# Reading the interface between a minibinder and an acyl carrier protein

The target, an acyl carrier protein from Actinomycetota: MDDAKAFEQFKECAVKVLGVSPDKVVMEANFAEDLDADSLDIVELVMELEDSFSIKVEESELEGVDTVGGAFNLVKGKIA

The starting 80-residue minibinder: SRRRLRRLVEAALATDDPAERERLLERVLAGFEEPEDAVRAVKRVLLDANARGVPGATIWQVYRRFLTLVNERERREAAQ

This is the structural model for those sequences.
Amino acid sequence: MDDAKAFEQFKECAVKVLGVSPDKVVMEANFAEDLDADSLDIVELVMELEDSFSIKVEESELEGVDTVGGAFNLVKGKIA
Amino acid sequence: SRRRLRRLVEAALATDDPAERERLLERVLAGFEEPEDAVRAVKRVLLDANARGVPGATIWQVYRRFLTLVNERERREAAQ
């Protein structure tokens, strides 16, 4: 899957789950500080991403993932 | 009631047995006609438990499992 297409699909998930403006969903955005997302919002986002991309994400893989870019890179690693 | 909900969710957090956790969370969900009300109520109990020191990994596992049950119920009801 093309990276630009994958990011747009990722952004759709983030907008849907987090209720944020699409223009706030950028690689550098911090989930807590920039998107007002708490740890349970991240659980919901991960579940949406699993369905959207047909991937499986384990809780331990999310340790240290604080930004949109970190989450997106995790997703990319699983669809390759 | 709030006390019964809290007791069931906290029991689900305390158990190591996946089957017991599942049964407890199914009982929680069965107490609500609207899945959105169930999610809101469970999220509040889980955030409070996390603030009291329940490890984030446990909170994540329980919430993820609960949301899976909610999604499965919604799929079943949509198929009928």

The target site was mostly helical, with hydrophobic Leu40, Val43, Val46, Met47 and Leu62 set among acidic residues, including Asp38, Asp41, Glu44 and Glu50. The binder faced it with helices 3 and 4.

All structures and outcomes here were computed, and none was confirmed by experiment. Each mutant was built on and compared with the template, meaning the best design up to that point.

## K43R

K43R, in helix 3, was predicted to strengthen binding greatly. Lysine had formed salt bridges with target Asp38 and Asp41 while resting against Leu40. Arginine kept these contacts and also reached target Glu44, probably because its broad guanidinium group can span more carboxylates. This mutant became the template.

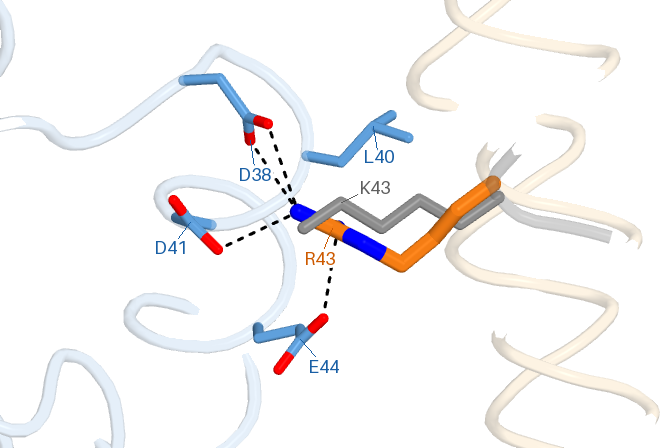
K43R beside target Asp38, Leu40, Asp41 and Glu44, with the old side chain gray, the new one orange and target residues blue. Dashes in these pictures mark polar contacts in a single prediction; only those that persist from model to model count as bonds in the text.

## R43K and R64W

R43K with R64W ranked far worse. The binder could no longer be placed reliably. Reverting position 43 undid the previous gain, while tryptophan in helix 4 removed the charge that had paired binder Arg64 with target Glu50.

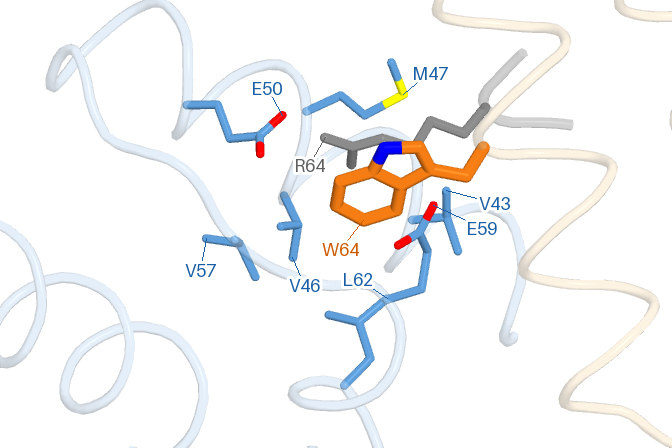
R64W near target Val43, Met47 and Glu50.

## L46I and R64K

Computed binding went down with L46I and R64K. In helix 3, isoleucine packed against target Leu40, which leucine had only grazed. Binder Lys64 still lay against target Met47 and paired with target Glu50, so the contacts did not explain the decline.

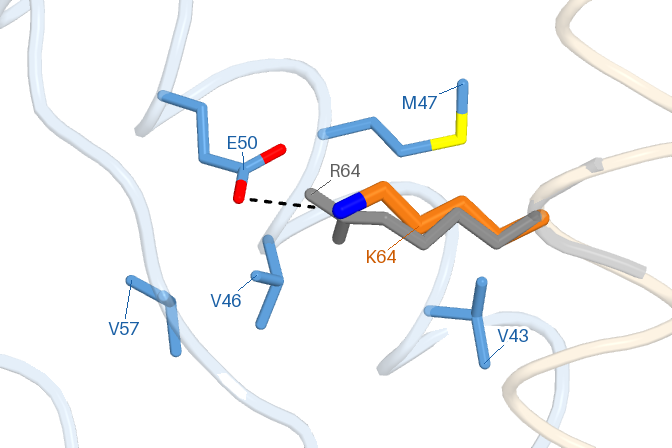
R64K near target Met47, Glu50 and Val57.

## W60F

W60F left predicted binding about the same and was not kept. Either ring on helix 4 contacted target Val43, Val46, Glu59 and Leu62, suggesting that this patch did not need tryptophan's extra bulk.

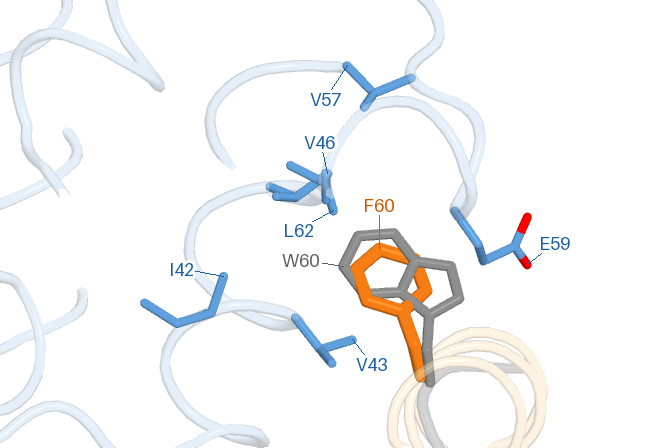
W60F among target Val43, Val46, Glu59 and Leu62.

## Q61M and Y63F

The helix 4 pair Q61M and Y63F gave a poorer predicted binder. Position 61 only brushed target Glu59, before and after. Phenylalanine preserved tyrosine's packing against target Leu40, Val43 and Glu44 but lacked the hydroxyl that had hydrogen-bonded to Glu44. That loss was a plausible cause, though neither mutation was tested alone.

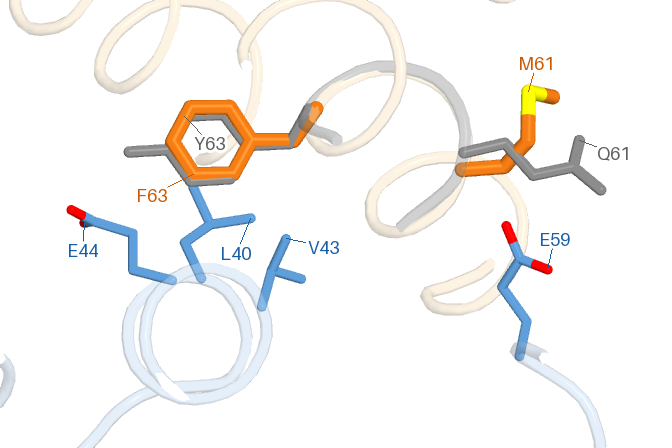
Y63F and Q61M with target Leu40, Val43, Glu44 and Glu59.

## R43Q

R43Q was predicted to destabilize the complex severely. Glutamine still touched target Leu40 and hydrogen-bonded to Glu44, but the salt bridges to target Asp38, Asp41 and Glu44 were gone. A neutral polar group apparently could not substitute for arginine in this acidic cluster.

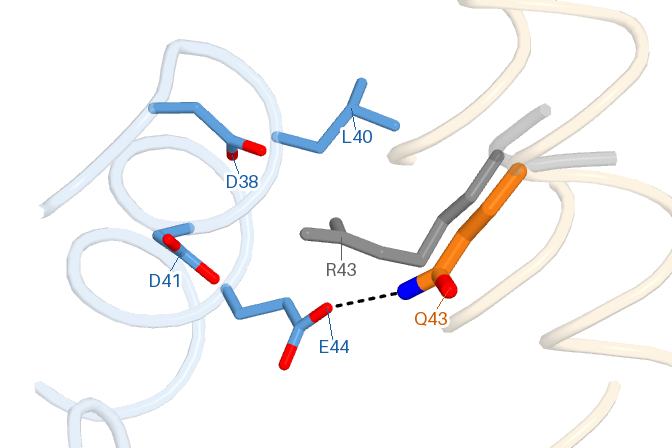
R43Q beside target Asp38, Leu40, Asp41 and Glu44.

## Q61E

Q61E ranked worse. Glutamine's marginal contact with target Glu59 gave way to no consistent contact at all. Repulsion from the acidic surface may have been responsible, since charges interact without touching.

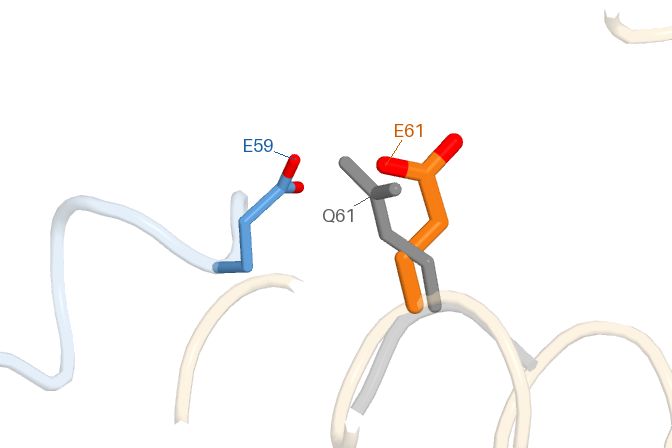
Q61E near target Glu59.

## R43V and L67P

With R43V and L67P, computed binding fell sharply. No dependable bound arrangement emerged. Valine could not supply arginine's salt bridges, and proline, replacing a leucine that had rested on target Met47, may also have distorted helix 4.

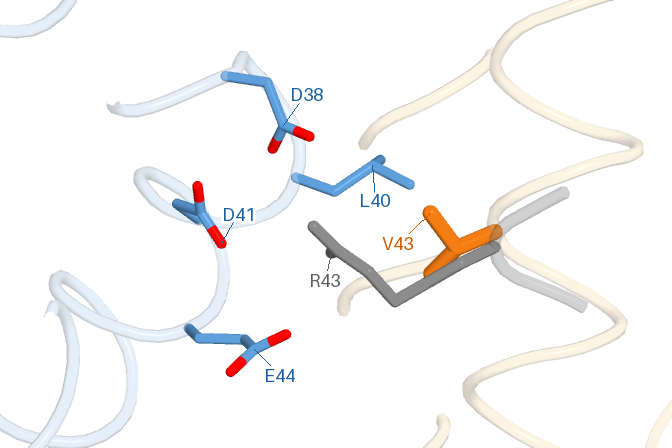
R43V laid onto the template's pose, with target Asp38, Leu40, Asp41 and Glu44.

## L47N and N71R

Together, L47N and N71R were predicted to stabilize the complex. In helix 3, Asn47 gave up leucine's packing against target Leu40. In helix 4, where Asn71 had scarcely reached target Met47, arginine packed against it, hydrogen-bonded to its backbone and formed salt bridges with target Glu48 and Asp51. Those contacts suggested an explanation, although the mutations were not separated. Both entered the template.

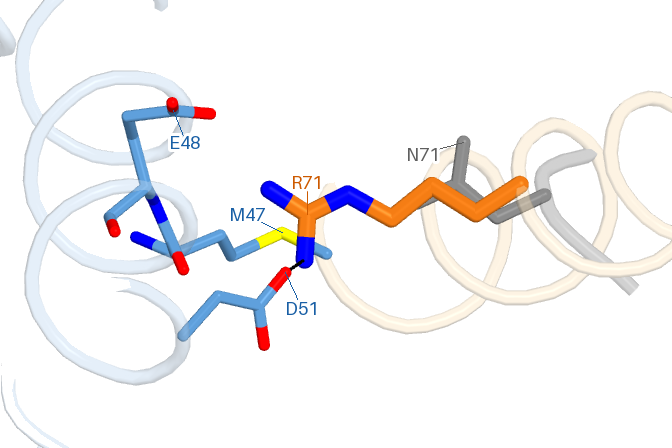
N71R beside target Met47, Glu48 and Asp51.

## Y63F and L67R

Y63F with L67R was predicted to weaken binding. Binder Phe63 again lacked the hydrogen bond to target Glu44. Binder Arg67 retained leucine's contacts with target Glu44 and Met47 and added a salt bridge to Glu44, so an extra charge pair did not guarantee improvement.

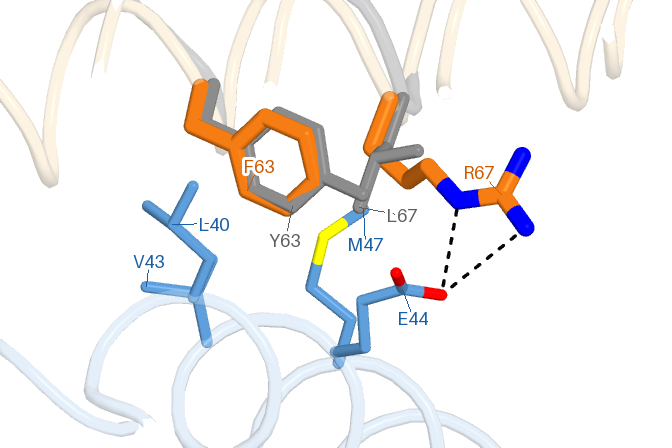
Y63F and L67R with target Leu40, Val43, Glu44 and Met47.

## R43K

On its own, R43K ranked far worse. Lysine kept the salt bridge to target Asp41 but lost those to Asp38 and Glu44. Binder Tyr63 also lost hold of target Glu44, hinting that arginine helped position that glutamate. Positive charge alone seemed insufficient.

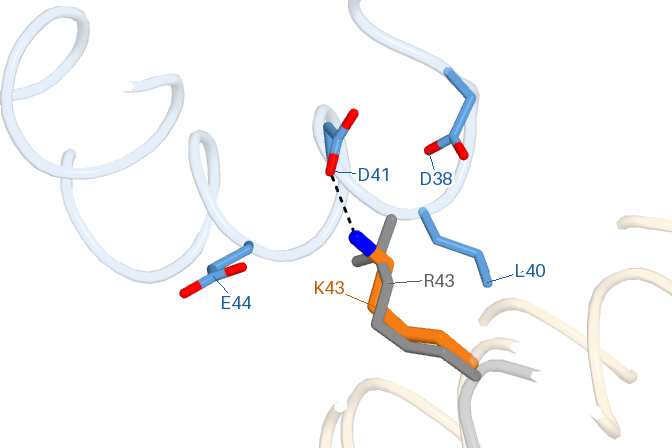
R43K beside target Asp38, Leu40, Asp41 and Glu44.

## R64I and R71H

R64I plus R71H produced a much poorer predicted binder. Its placement on the target was uncertain. Both arginines had flanked target Met47 and paired with nearby acids, a role that isoleucine and a mostly neutral histidine were unlikely to fill.

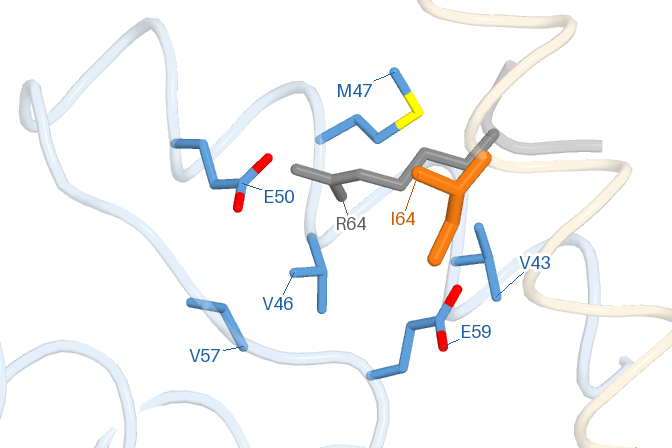
R64I near target Val43, Met47 and Glu50.

## R64V and L67F

Computed binding dropped with R64V and L67F. The short valine lost the salt bridge to target Glu50 and only skimmed target Val43 and Met47. Binder Phe67 kept leucine's packing partners, so the visible loss lay at position 64, though either mutation could have contributed.

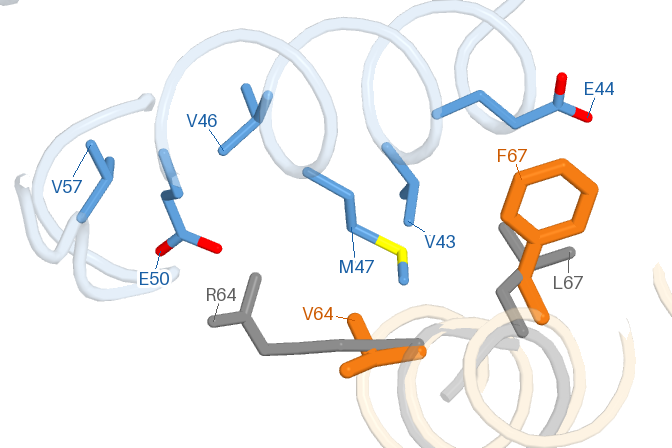
R64V and L67F with target Val43, Glu44, Met47 and Glu50.

## I59R and R71I

I59R and R71I were predicted to weaken binding greatly. In helix 4, Arg59 exchanged a faint contact with target Leu40 for a hydrogen bond to target Ser39. Binder Ile71 hardly reached target Met47 and lost the salt bridges to Glu48 and Asp51, which probably outweighed any gain.

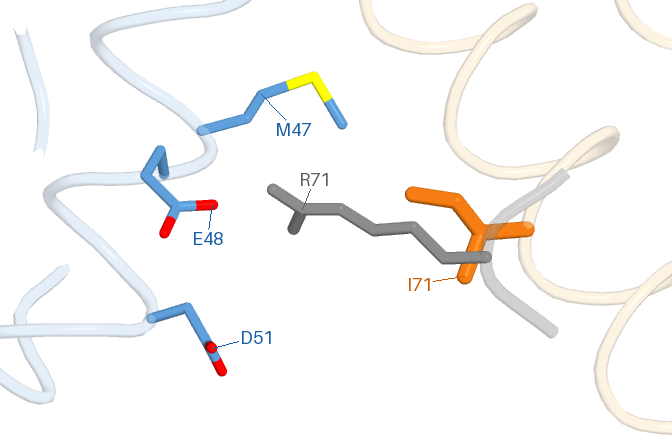
R71I beside target Met47, Glu48 and Asp51.

## N50E and W60F

The mutant carrying N50E and W60F ranked better. In helix 3, Asn50 had lacked a consistent partner, whereas glutamate hydrogen-bonded to target Ser39. Binder Phe60 kept contact with target Val43 and Glu59 and added Leu62. Elsewhere, binder Arg64 gained a hydrogen bond to the backbone of target Val57, while Arg71 lost its bridge to target Glu48.

Because W60F alone had been neutral on an earlier template, the benefit likely came from N50E or the combination. Both mutations were carried forward.

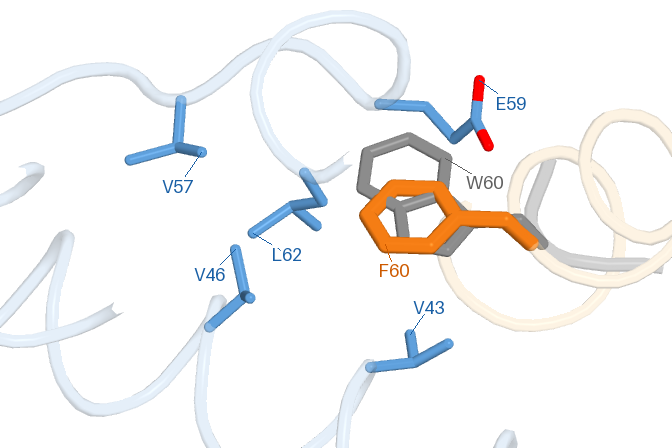
W60F among target Val43, Val57, Glu59 and Leu62.

## F60W and Y63R

F60W with Y63R sent computed binding steeply down. Tryptophan kept phenylalanine's partners and added target Val46. Binder Arg63 lay against target Ser39, Leu40 and Val43 but lost tyrosine's hydrogen bond to Glu44, and binder Arg43 also let go of that glutamate. Since tryptophan had been tolerated earlier, Y63R was the likelier cause.

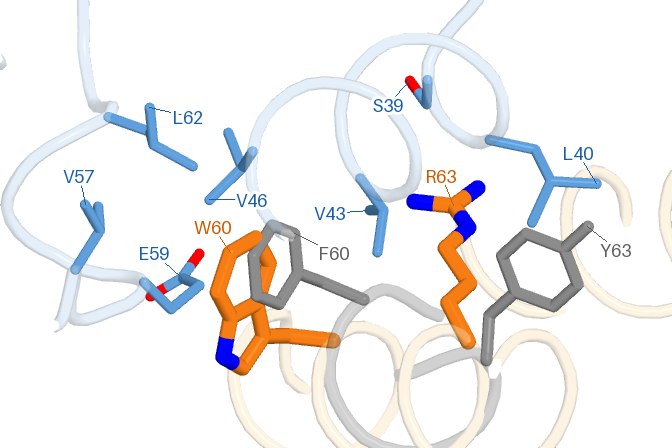
F60W and Y63R with target Ser39, Leu40, Val43, Val46 and Leu62.

## R43A and L67E

R43A combined with L67E was predicted to destabilize the complex greatly. No reliable binding geometry remained. Alanine removed the side chain that had engaged the target's acidic cluster, and glutamate put a probably unfavorable negative charge where leucine had touched target Glu44 and Met47.

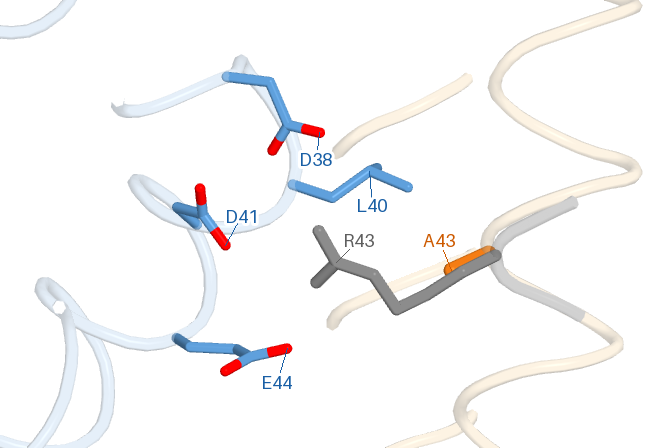
R43A beside target Asp38, Leu40, Asp41 and Glu44.

## N47L and R71W

N47L and R71W yielded a poorer predicted binder. Binder Leu47 recovered its packing against target Leu40, but Trp71 found no lasting partner, losing arginine's contacts with target Met47 and Asp51. The restored hydrophobic contact apparently could not compensate.

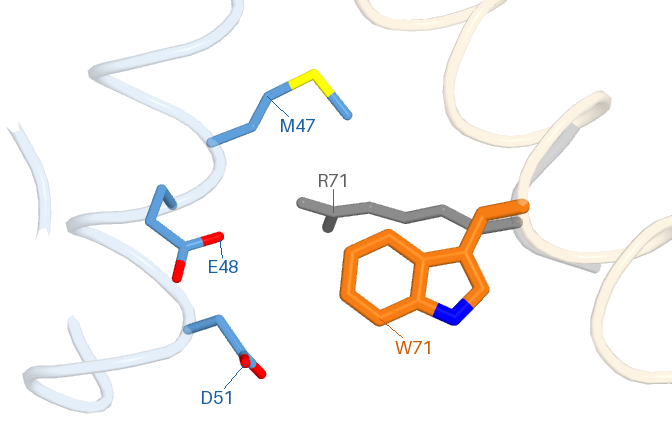
R71W beside target Met47, Glu48 and Asp51.

## The final design and what the target favors

The best design carried K43R, L47N, N50E, W60F and N71R. It ranked far better than the start and had a confidently predicted interface.

Its sequence: SRRRLRRLVEAALATDDPAERERLLERVLAGFEEPEDAVRAVRRVLNDAEARGVPGATIFQVYRRFLTLVRERERREAAQ

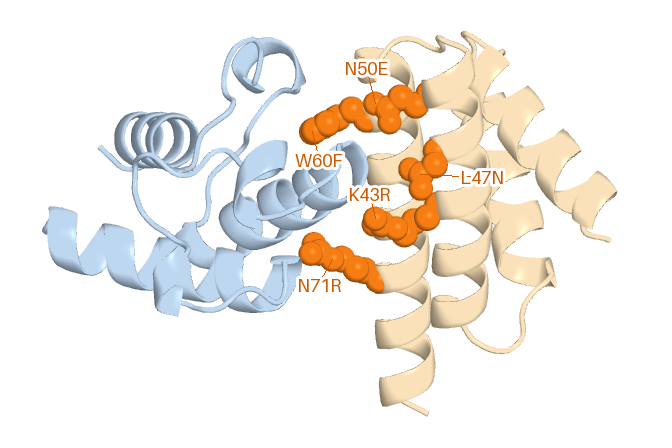
The whole final complex, with the target pale blue, the binder pale orange and side chains that differ from the start as orange spheres.

The predictions favored a hydrophobic center bordered by arginines. In the center, binder Leu46 and Tyr63 covered target Leu40, and the tyrosine hydroxyl reached target Glu44. An aromatic ring at position 60, phenylalanine or tryptophan, suited the patch around target Val43, while binder Leu67 lay against target Met47.

Around this center, the clearest preference was arginine at position 43, facing target Asp38, Asp41 and Glu44. Paired mutations also supported arginine at 64 for target Glu50, arginine at 71 for target Asp51, and glutamate at 50 for target Ser39.

The predictions argued against replacing these arginines, even with lysine at 43, and against an acid at 61. With less certainty, because other mutations accompanied them, they also disfavored replacing binder Tyr63 or putting proline or a charged residue at 67.